Changes to a minibinder against a peptidyl-prolyl cis-trans isomerase

The binder covered a patch of this eukaryotic peptidyl-prolyl cis-trans isomerase where strands formed a partly aromatic floor, bordered by a short helix and lysine-rich loops. All structures and shifts in binding described here came from prediction, with none measured.

Target sequence: MSLSIHTNYGDIKIELFCYEVPKTCKNFLALCASGYYDNTKFHKNIKGFAIQGGDPTNTGKGGQSIYGKYFEDEFDSTLKHDKRGIVSMANKGKPNTNGSQFFITYSRQPHLNGIYPVFGKVIDGMDVLSVLENEPVGEKSRPIKDIIIETITIHANPIAEEESVDN

Starting binder, 65 residues: DEEDEKALRKILKLKKETGPEKKLKKQAKKMLKSGRGKKEKKKILIALLFAKEQRENDPDADDDD

A model of the two together, with the target as the first chain:
């Protein structure tokens, strides 16, 4: 399962680890499909660390999951912050507070393993990620020029093999 | 390097913390004991500040309504 995040700086394509972390991926896919992330900002961008977004309030304080305000951490021992482009859930500074916010790593961050749940990786658009990494930021690492998730395209192909309502 | 280590030791002395911060502080203490890696010290410092800000964004108030 993959998707494309269409930003005002270009597209980032992400593969989701739906087999390993199905609850986290279901949340992310449903939020993408419902337009929950549309026109939201990457509100925090830390060069050499990560870029974070997925808060419809754009403040860093908001966002909810499809299961309620929060859901539990879903860890898989094979999924690690081991390279640039790892996609992981942000939280409210305590365990089991996953909502809608997520981040994409700019480099390996092994100290985050077992703390933030990994659920995907960037598979295309690394050049876009590099442009974002070098964008100027102000206080609290907020981009001076807004970095906006305009829309998300989900590349789901398993449904095409079933009798769907589209027919 | 020495500024990053000083900032890291200062954060380690803060008593208010939650699960992510506790885990990161344990890793930071192990790293300072080993004396390794200027870049790794900076990464974990940034991760601690990241986790601290997340806690500050959720002051245990019910919501932002």
């Amino acid at each position: 399962m993959s998707l494309s995040i269409h930003t005002n700086y270009g597209d980032i394509k992400i593969e989701l680890f739906c087999y390993e972390v199905p609850k986290t991926c279901k949340n992310f896919l449903a939020l993408c499909a419902s337009g929950y992330y549309d026109n939201t900002k990457f509100h925090k961008n830390i060069k050499g660390f990560a870029i974070q977004g997925g808060d419809p309030t754009n403040t860093g304080k908001g966002g909810q999951s499809i299961y309620g305000k929060y859901f539990e951490d879903e860890f898989d021992s094979t999924l690690k912050h081991d390279k640039r482009g790892i996609v992981s859930m942000a939280n409210k500074g305590k365990p089991n507070t996953n909502g809608s916010q997520f981040f994409i790593t700019y480099s390996r961050q092994p100290h985050l393993n077992g703390i933030y749940p990994v659920f995907g990786k960037v598979i295309d658009g690394m050049d876009v990620l590099s442009v974002l990494e070098n964008e100027p930021v102000g206080e609290k690492s907020r981009p001076i020029k807004d970095i906006i998730i305009e829309t998300i395209t989900i590349h789901a192909n398993p449904i095409a093999e079933e009798e769907s309502v589209d027919n | 390097d020495e500024e990053d280590e000083k900032a890291l030791r200062k954060i380690l002395k803060l008593k208010k913390e939650t699960g992510p911060e506790k885990k990161l502080k344990k890793q930071a203490k192990k790293m300072l004991k080993s004396g390794r890696g200027k870049k790794e010290k900076k990464k974990i410092l940034i991760a601690l500040l990241f986790a601290k800000e997340q806690r500050e964004n959720d002051p245990d108030a019910d919501d932002d309504d």

The binder's third helix laid F50 among target K44, F49, Q52, F103 and Y116. Its second helix ran from the target loop around G93 to target I115 and H111. This sequence served as the first working design.

1. L24S, E40R and D58S together ranked far worse than the start. No reliable pose emerged, leaving only the old contacts to go on. Binder L24 had rested on target H111 and I115, while E40 and D58 had formed salt bridges with target R108 and K94. The serines presumably gave up nonpolar contact and charge pairing, and the arginine may have repelled target R108.

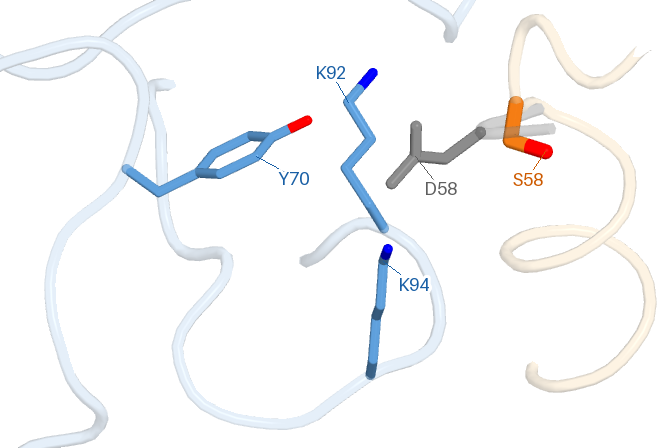
D58S laid onto the earlier pose near target Y70, K92 and K94, with the old side chain gray, the new one orange and target residues blue. Only one of the repeated predictions is pictured each time, with dashes for its possible hydrogen bonds; the description keeps to bonds found in a majority of the models.

2. With Q54V and D62W, predicted binding was much weaker, and the binder could not be placed with confidence. Binder Q54 had touched target N91 and K92 and hydrogen-bonded to target Y116, which a valine side chain cannot do. D62, in the binder's tail, had made no steady contact.

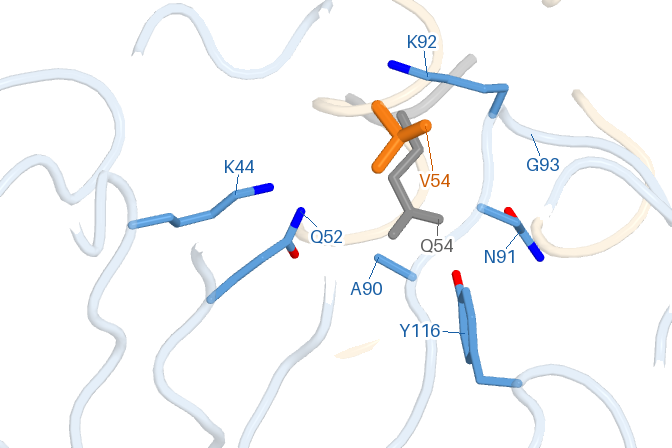
Q54V with target residues including N91, K92 and Y116.

3. F50Y and A51W were expected to reduce affinity sharply. The pose was uncertain, but tyrosine would have brought a hydroxyl into the target's aromatic floor. Binder A51 had only grazed target G93 and Y116, and there may have been no room for tryptophan.

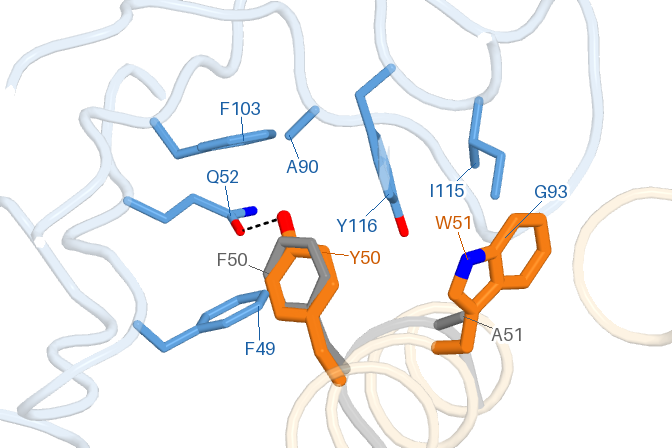
F50Y and A51W near target F49, Q52, G93, F103 and Y116.

4. P20A and F50W greatly improved predicted binding, and this became the working design. Binder W50 kept the aromatic contacts, reached target I46 and hydrogen-bonded to target Q52, suggesting that the larger ring and its NH suited this partly polar pocket. A20, early in the second helix, had the backbone NH that proline lacks and made a backbone hydrogen bond with target G93. Binder Q54 also switched its hydrogen bond from target Y116 to Q52. Either change, or both, could have supplied the gain.

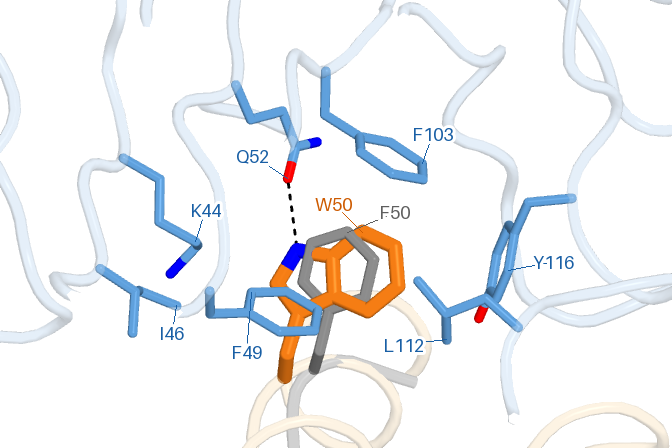
F50W among target K44, I46, F49, Q52, F103, L112 and Y116.

5. The design with K25M, K43R and W50F ranked far worse. Phenylalanine lost the hydrogen bond to target Q52 and the contact with target I46, and binder R43 lost the lysine's bond to the backbone of target R108. Position 25 made no steady contact either way. Retaining A20 was not enough to offset these changes.

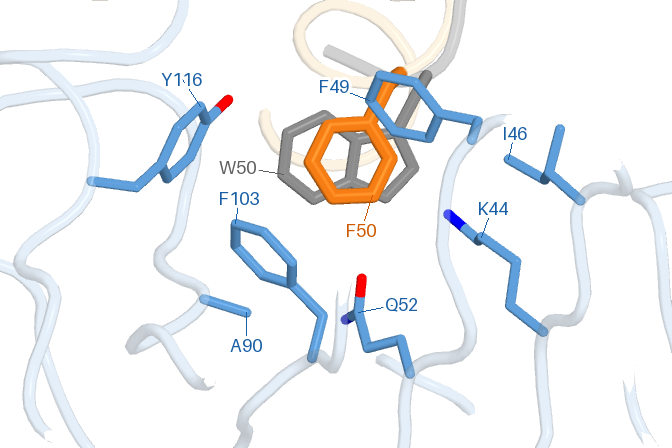
W50F beside target I46, F49, Q52, F103 and Y116.

6. G19D and I46T left predicted binding about unchanged and were not kept. Binder D19 preserved the backbone bond with target G93 and added contact with target P95, while T46 lay against target F49 as isoleucine had. The bond from binder T18 to target G93 and the salt bridge from binder E40 to target R108 disappeared at no evident net cost.

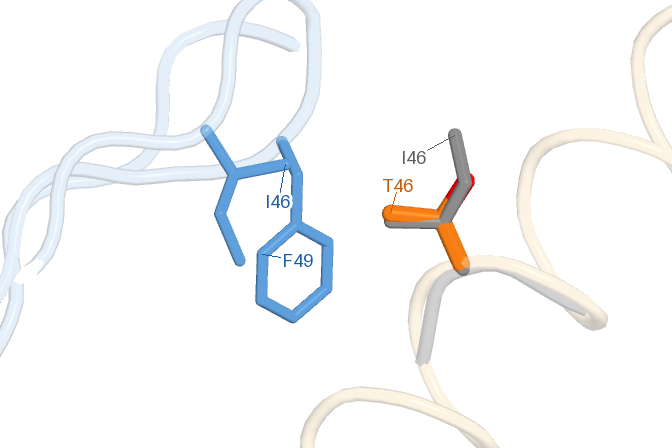
The binder's I46T next to target I46 and F49.

7. Predicted binding was greatly reduced by I46W, W50V and E53W. Binder V50 scarcely reached the pocket, and W53 traded the salt bridge with target K44 for packing against target K44 and K140. W46 touched target I46 and F49, but bulk elsewhere on the third helix apparently could not make up for an underfilled pocket.

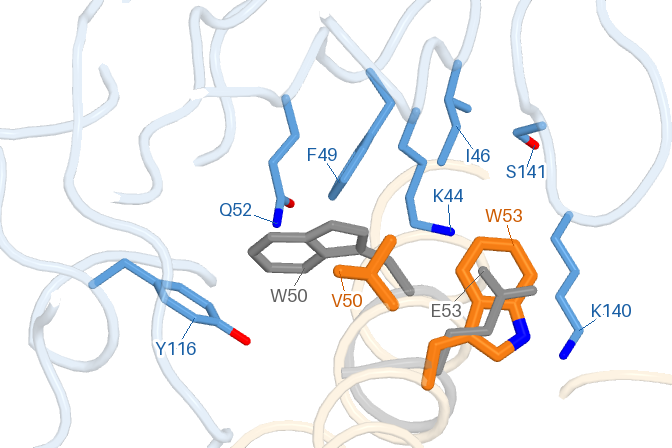
W50V and E53W with target K44, I46, F49, Q52 and K140.

8. Combining L24A, Q27E and W50F gave what was expected to be a much weaker binder, with no dependable pose. Binder L24 and Q27 had both leaned on target H111, with Q27 bonding to its backbone. Alanine offered less surface, glutamate lacked the amide donor, and phenylalanine could not hydrogen-bond to target Q52, so each may have contributed.

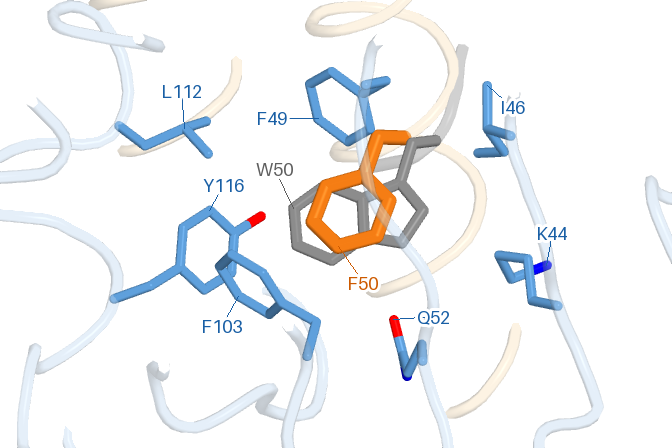
W50F surrounded by target K44, F49, Q52, F103 and Y116.

9. R55Q and D60G ranked far worse. Binder position 55 only brushed target K92 before and after. G60 lost the tail's salt bridge with target K69, and binder W50 lost contact with target K44. Glycine may have loosened the tail, but these contacts did not readily explain so large a drop.

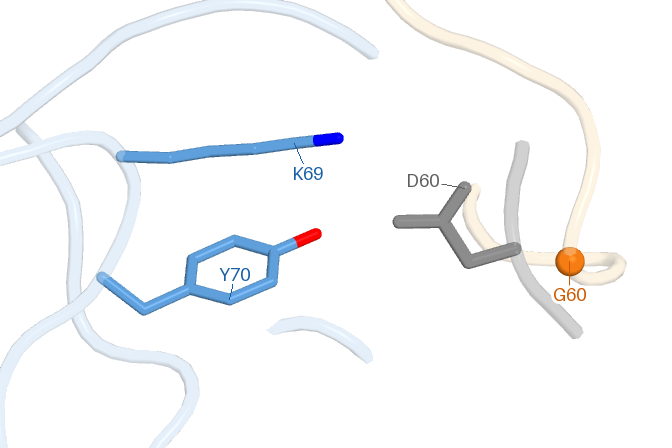
D60G near target K69 and Y70.

10. After A47L, E53M and P59K, predicted binding was far weaker and the pose unresolved. Binder A47 had sat against target F49, where leucine may have been too large, and methionine could not replace the salt bridge from E53 to target K44. K59 would also have put positive charge near target K61 and K92.

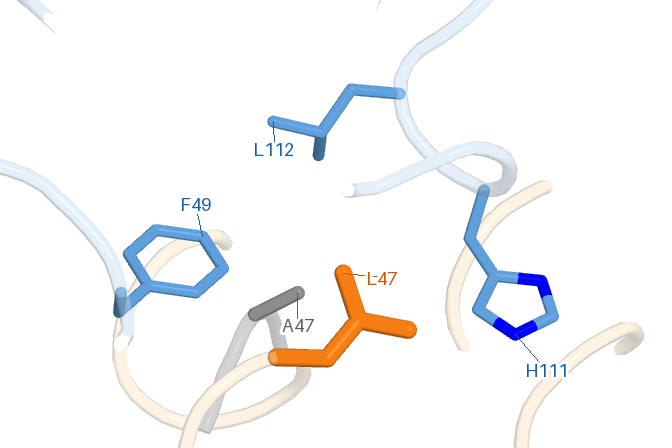
A47L beside target F49, H111 and L112.

11. T18V and D60E reduced predicted binding. Binder E60 kept the salt bridge with target K69, whereas V18, in the loop before the second helix, lost the hydrogen bond to target G93 and most of that contact. The missing hydroxyl was a plausible cause, although the contacts of binder W50 and Q54 shifted too.

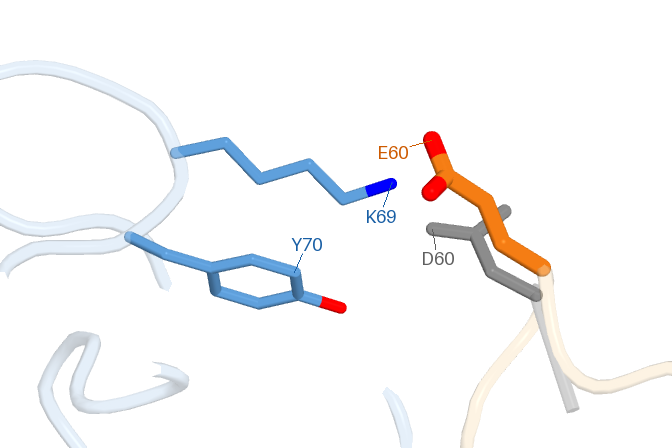
D60E with target K69 and Y70.

12. T18S, G19D and A61T made predicted binding stronger, and all three passed into the working design. Binder S18 kept the bond to the backbone of target G93, D19 added contact with target P95, and T61 had no steady partner. Binder W50 exchanged target I46 for L112, Q54 bonded to target Y116 again, and D60 lost its salt bridge with target K69. A better fit to the target's G93 loop was possible, but G19D had brought no net gain in design 6, so the credit could not be assigned.

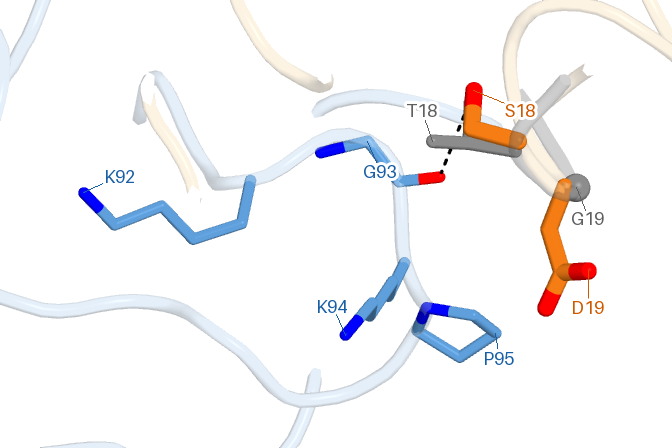
T18S and G19D along target K92, G93, K94 and P95.

13. Q27A, I46Q and Q54E ranked worse than the new working design. Binder Q46 gained a bond to the backbone of target K47, and E54 left target Y116 to pair with target K44 and Q52. However, A27 gave up the bond to target H111, and binder W50 lost target K44 and L112. The new polar contacts, which carry a cost in shedding water, apparently did not repay those losses.

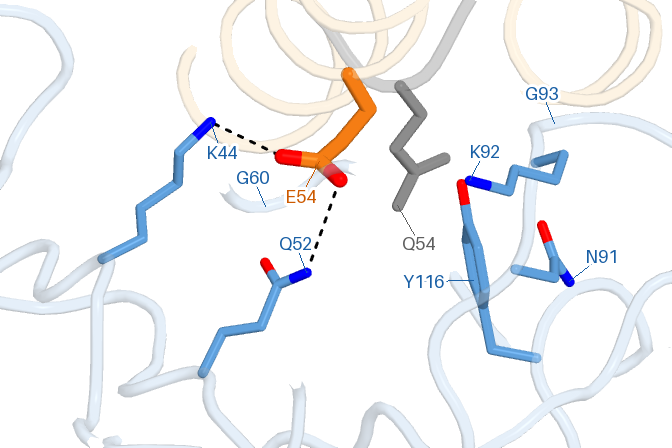
Q54E among target residues including K44, Q52 and Y116.

14. S18A and R55N were expected to lower affinity greatly. Binder A18 still touched target G93 but had no hydroxyl to bond with it, and N55 stayed on the fringe of target K92. Binder Q27 also lost its bond to target H111, and W50 its contacts with target K44 and L112. Both designs that replaced R55 fell steeply, so it may have had a role the contacts did not show.

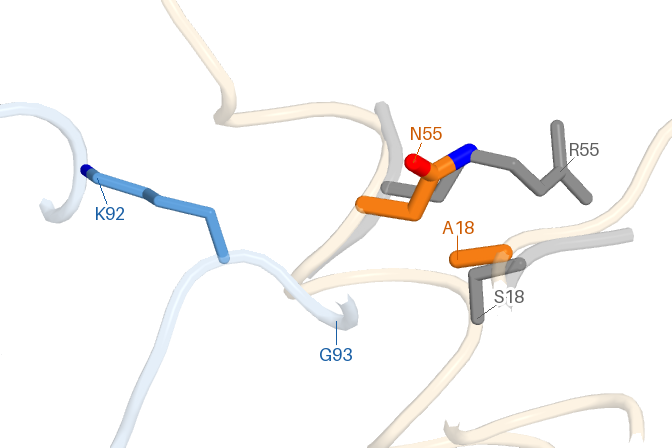
S18A and R55N near target K92 and G93.

15. S18T, A20P and W50F, all returns to starting residues, made predicted binding much weaker. Binder T18 kept its bond to target G93, but the backbone bonds from positions 19 and 20 vanished, as did the bond from position 50 to target Q52. This mirrored design 4, again without separating positions 20 and 50.

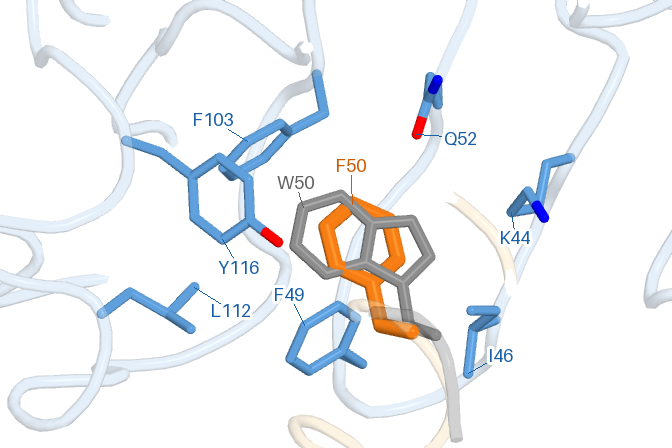
W50F with target F49, Q52, F103, L112 and Y116.

16. The design carrying D19S, W50D and D58K ranked far worse and yielded no trustworthy pose. Aspartate at binder position 50 would have put a small charged group among the target's aromatic rings, probably at a heavy cost. K58 reversed the charge that had paired with target K94, and the effect of S19 near target P95 was unclear.

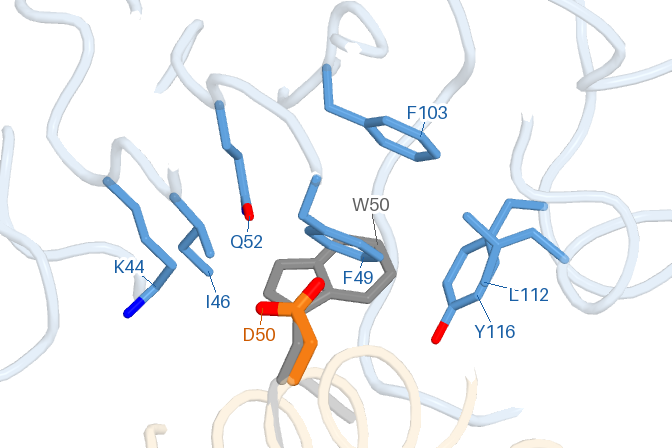
W50D laid onto the earlier pose among target F49, Q52, F103 and Y116.

17. With E2D and I44M, predicted binding was essentially unchanged, and the working design stayed as it was. Binder position 2, in the first helix, made no steady contact. M44 rested on target H111 as isoleucine had, suggesting that either nonpolar side chain would serve.

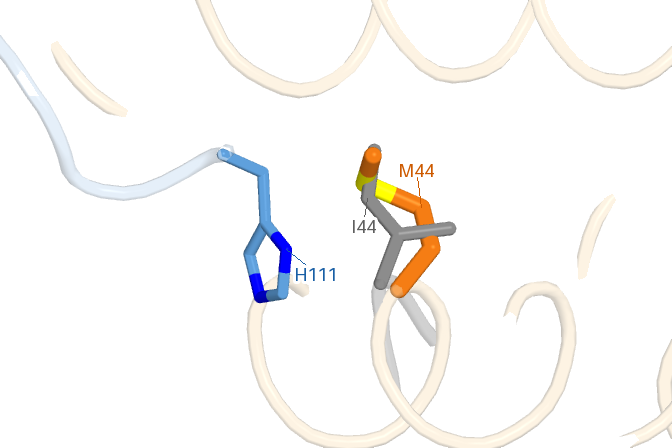
I44M beside target H111.

18. E40K, I46R and Q54F produced what was expected to be a far weaker binder, whose placement was uncertain. Binder K40 would have faced the like charge of target R108, R46 brought charge beside target F49, and F54 could not hydrogen-bond to target Y116. Any of these might have been responsible.

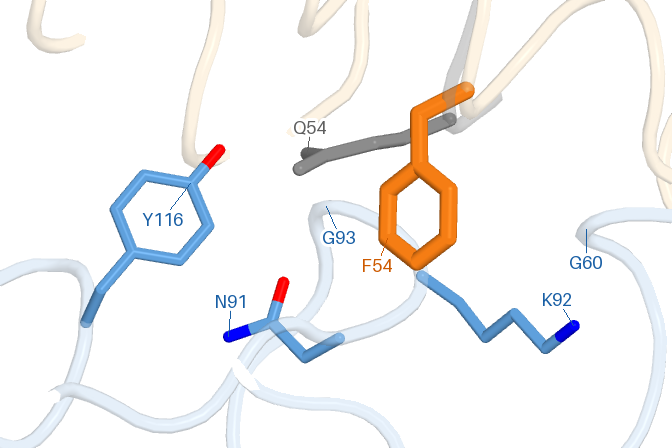
Q54F laid onto the earlier pose near target N91, K92 and Y116.

Design 12 was the best overall. It carried T18S, G19D, P20A, F50W and A61T, ranked far better than the start and had a confidently predicted interface.

Final sequence: DEEDEKALRKILKLKKESDAEKKLKKQAKKMLKSGRGKKEKKKILIALLWAKEQRENDPDTDDDD

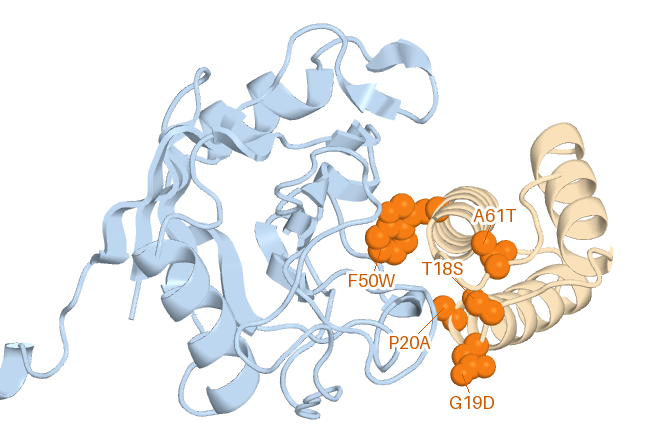
The whole final complex, with the target pale blue, the binder pale orange and side chains that differ from the start as orange spheres.

Since every design combined changes, the preferences at single positions remained inferences. The predictions favored tryptophan at binder position 50, filling the pocket of target F49, F103 and Y116 while hydrogen-bonding to target Q52. Against target G93, they favored a small hydroxyl side chain at binder position 18 and alanine, with its free backbone NH, at 20. The better designs also kept binder L24, Q27 and a nonpolar residue at 44 against target H111, a small A47 against target F49, and Q54 and R55 further along the helix. Acidic residues at binder positions 40, 53 and 58 matched target R108, K44 and K94, while threonine at 46 and methionine at 44 appeared tolerated. The predictions disfavored designs that shrank or charged binder position 50, restored proline at 20, added bulk at 47 or 51, made 54 nonpolar, or turned more positive charge toward the target's basic rim.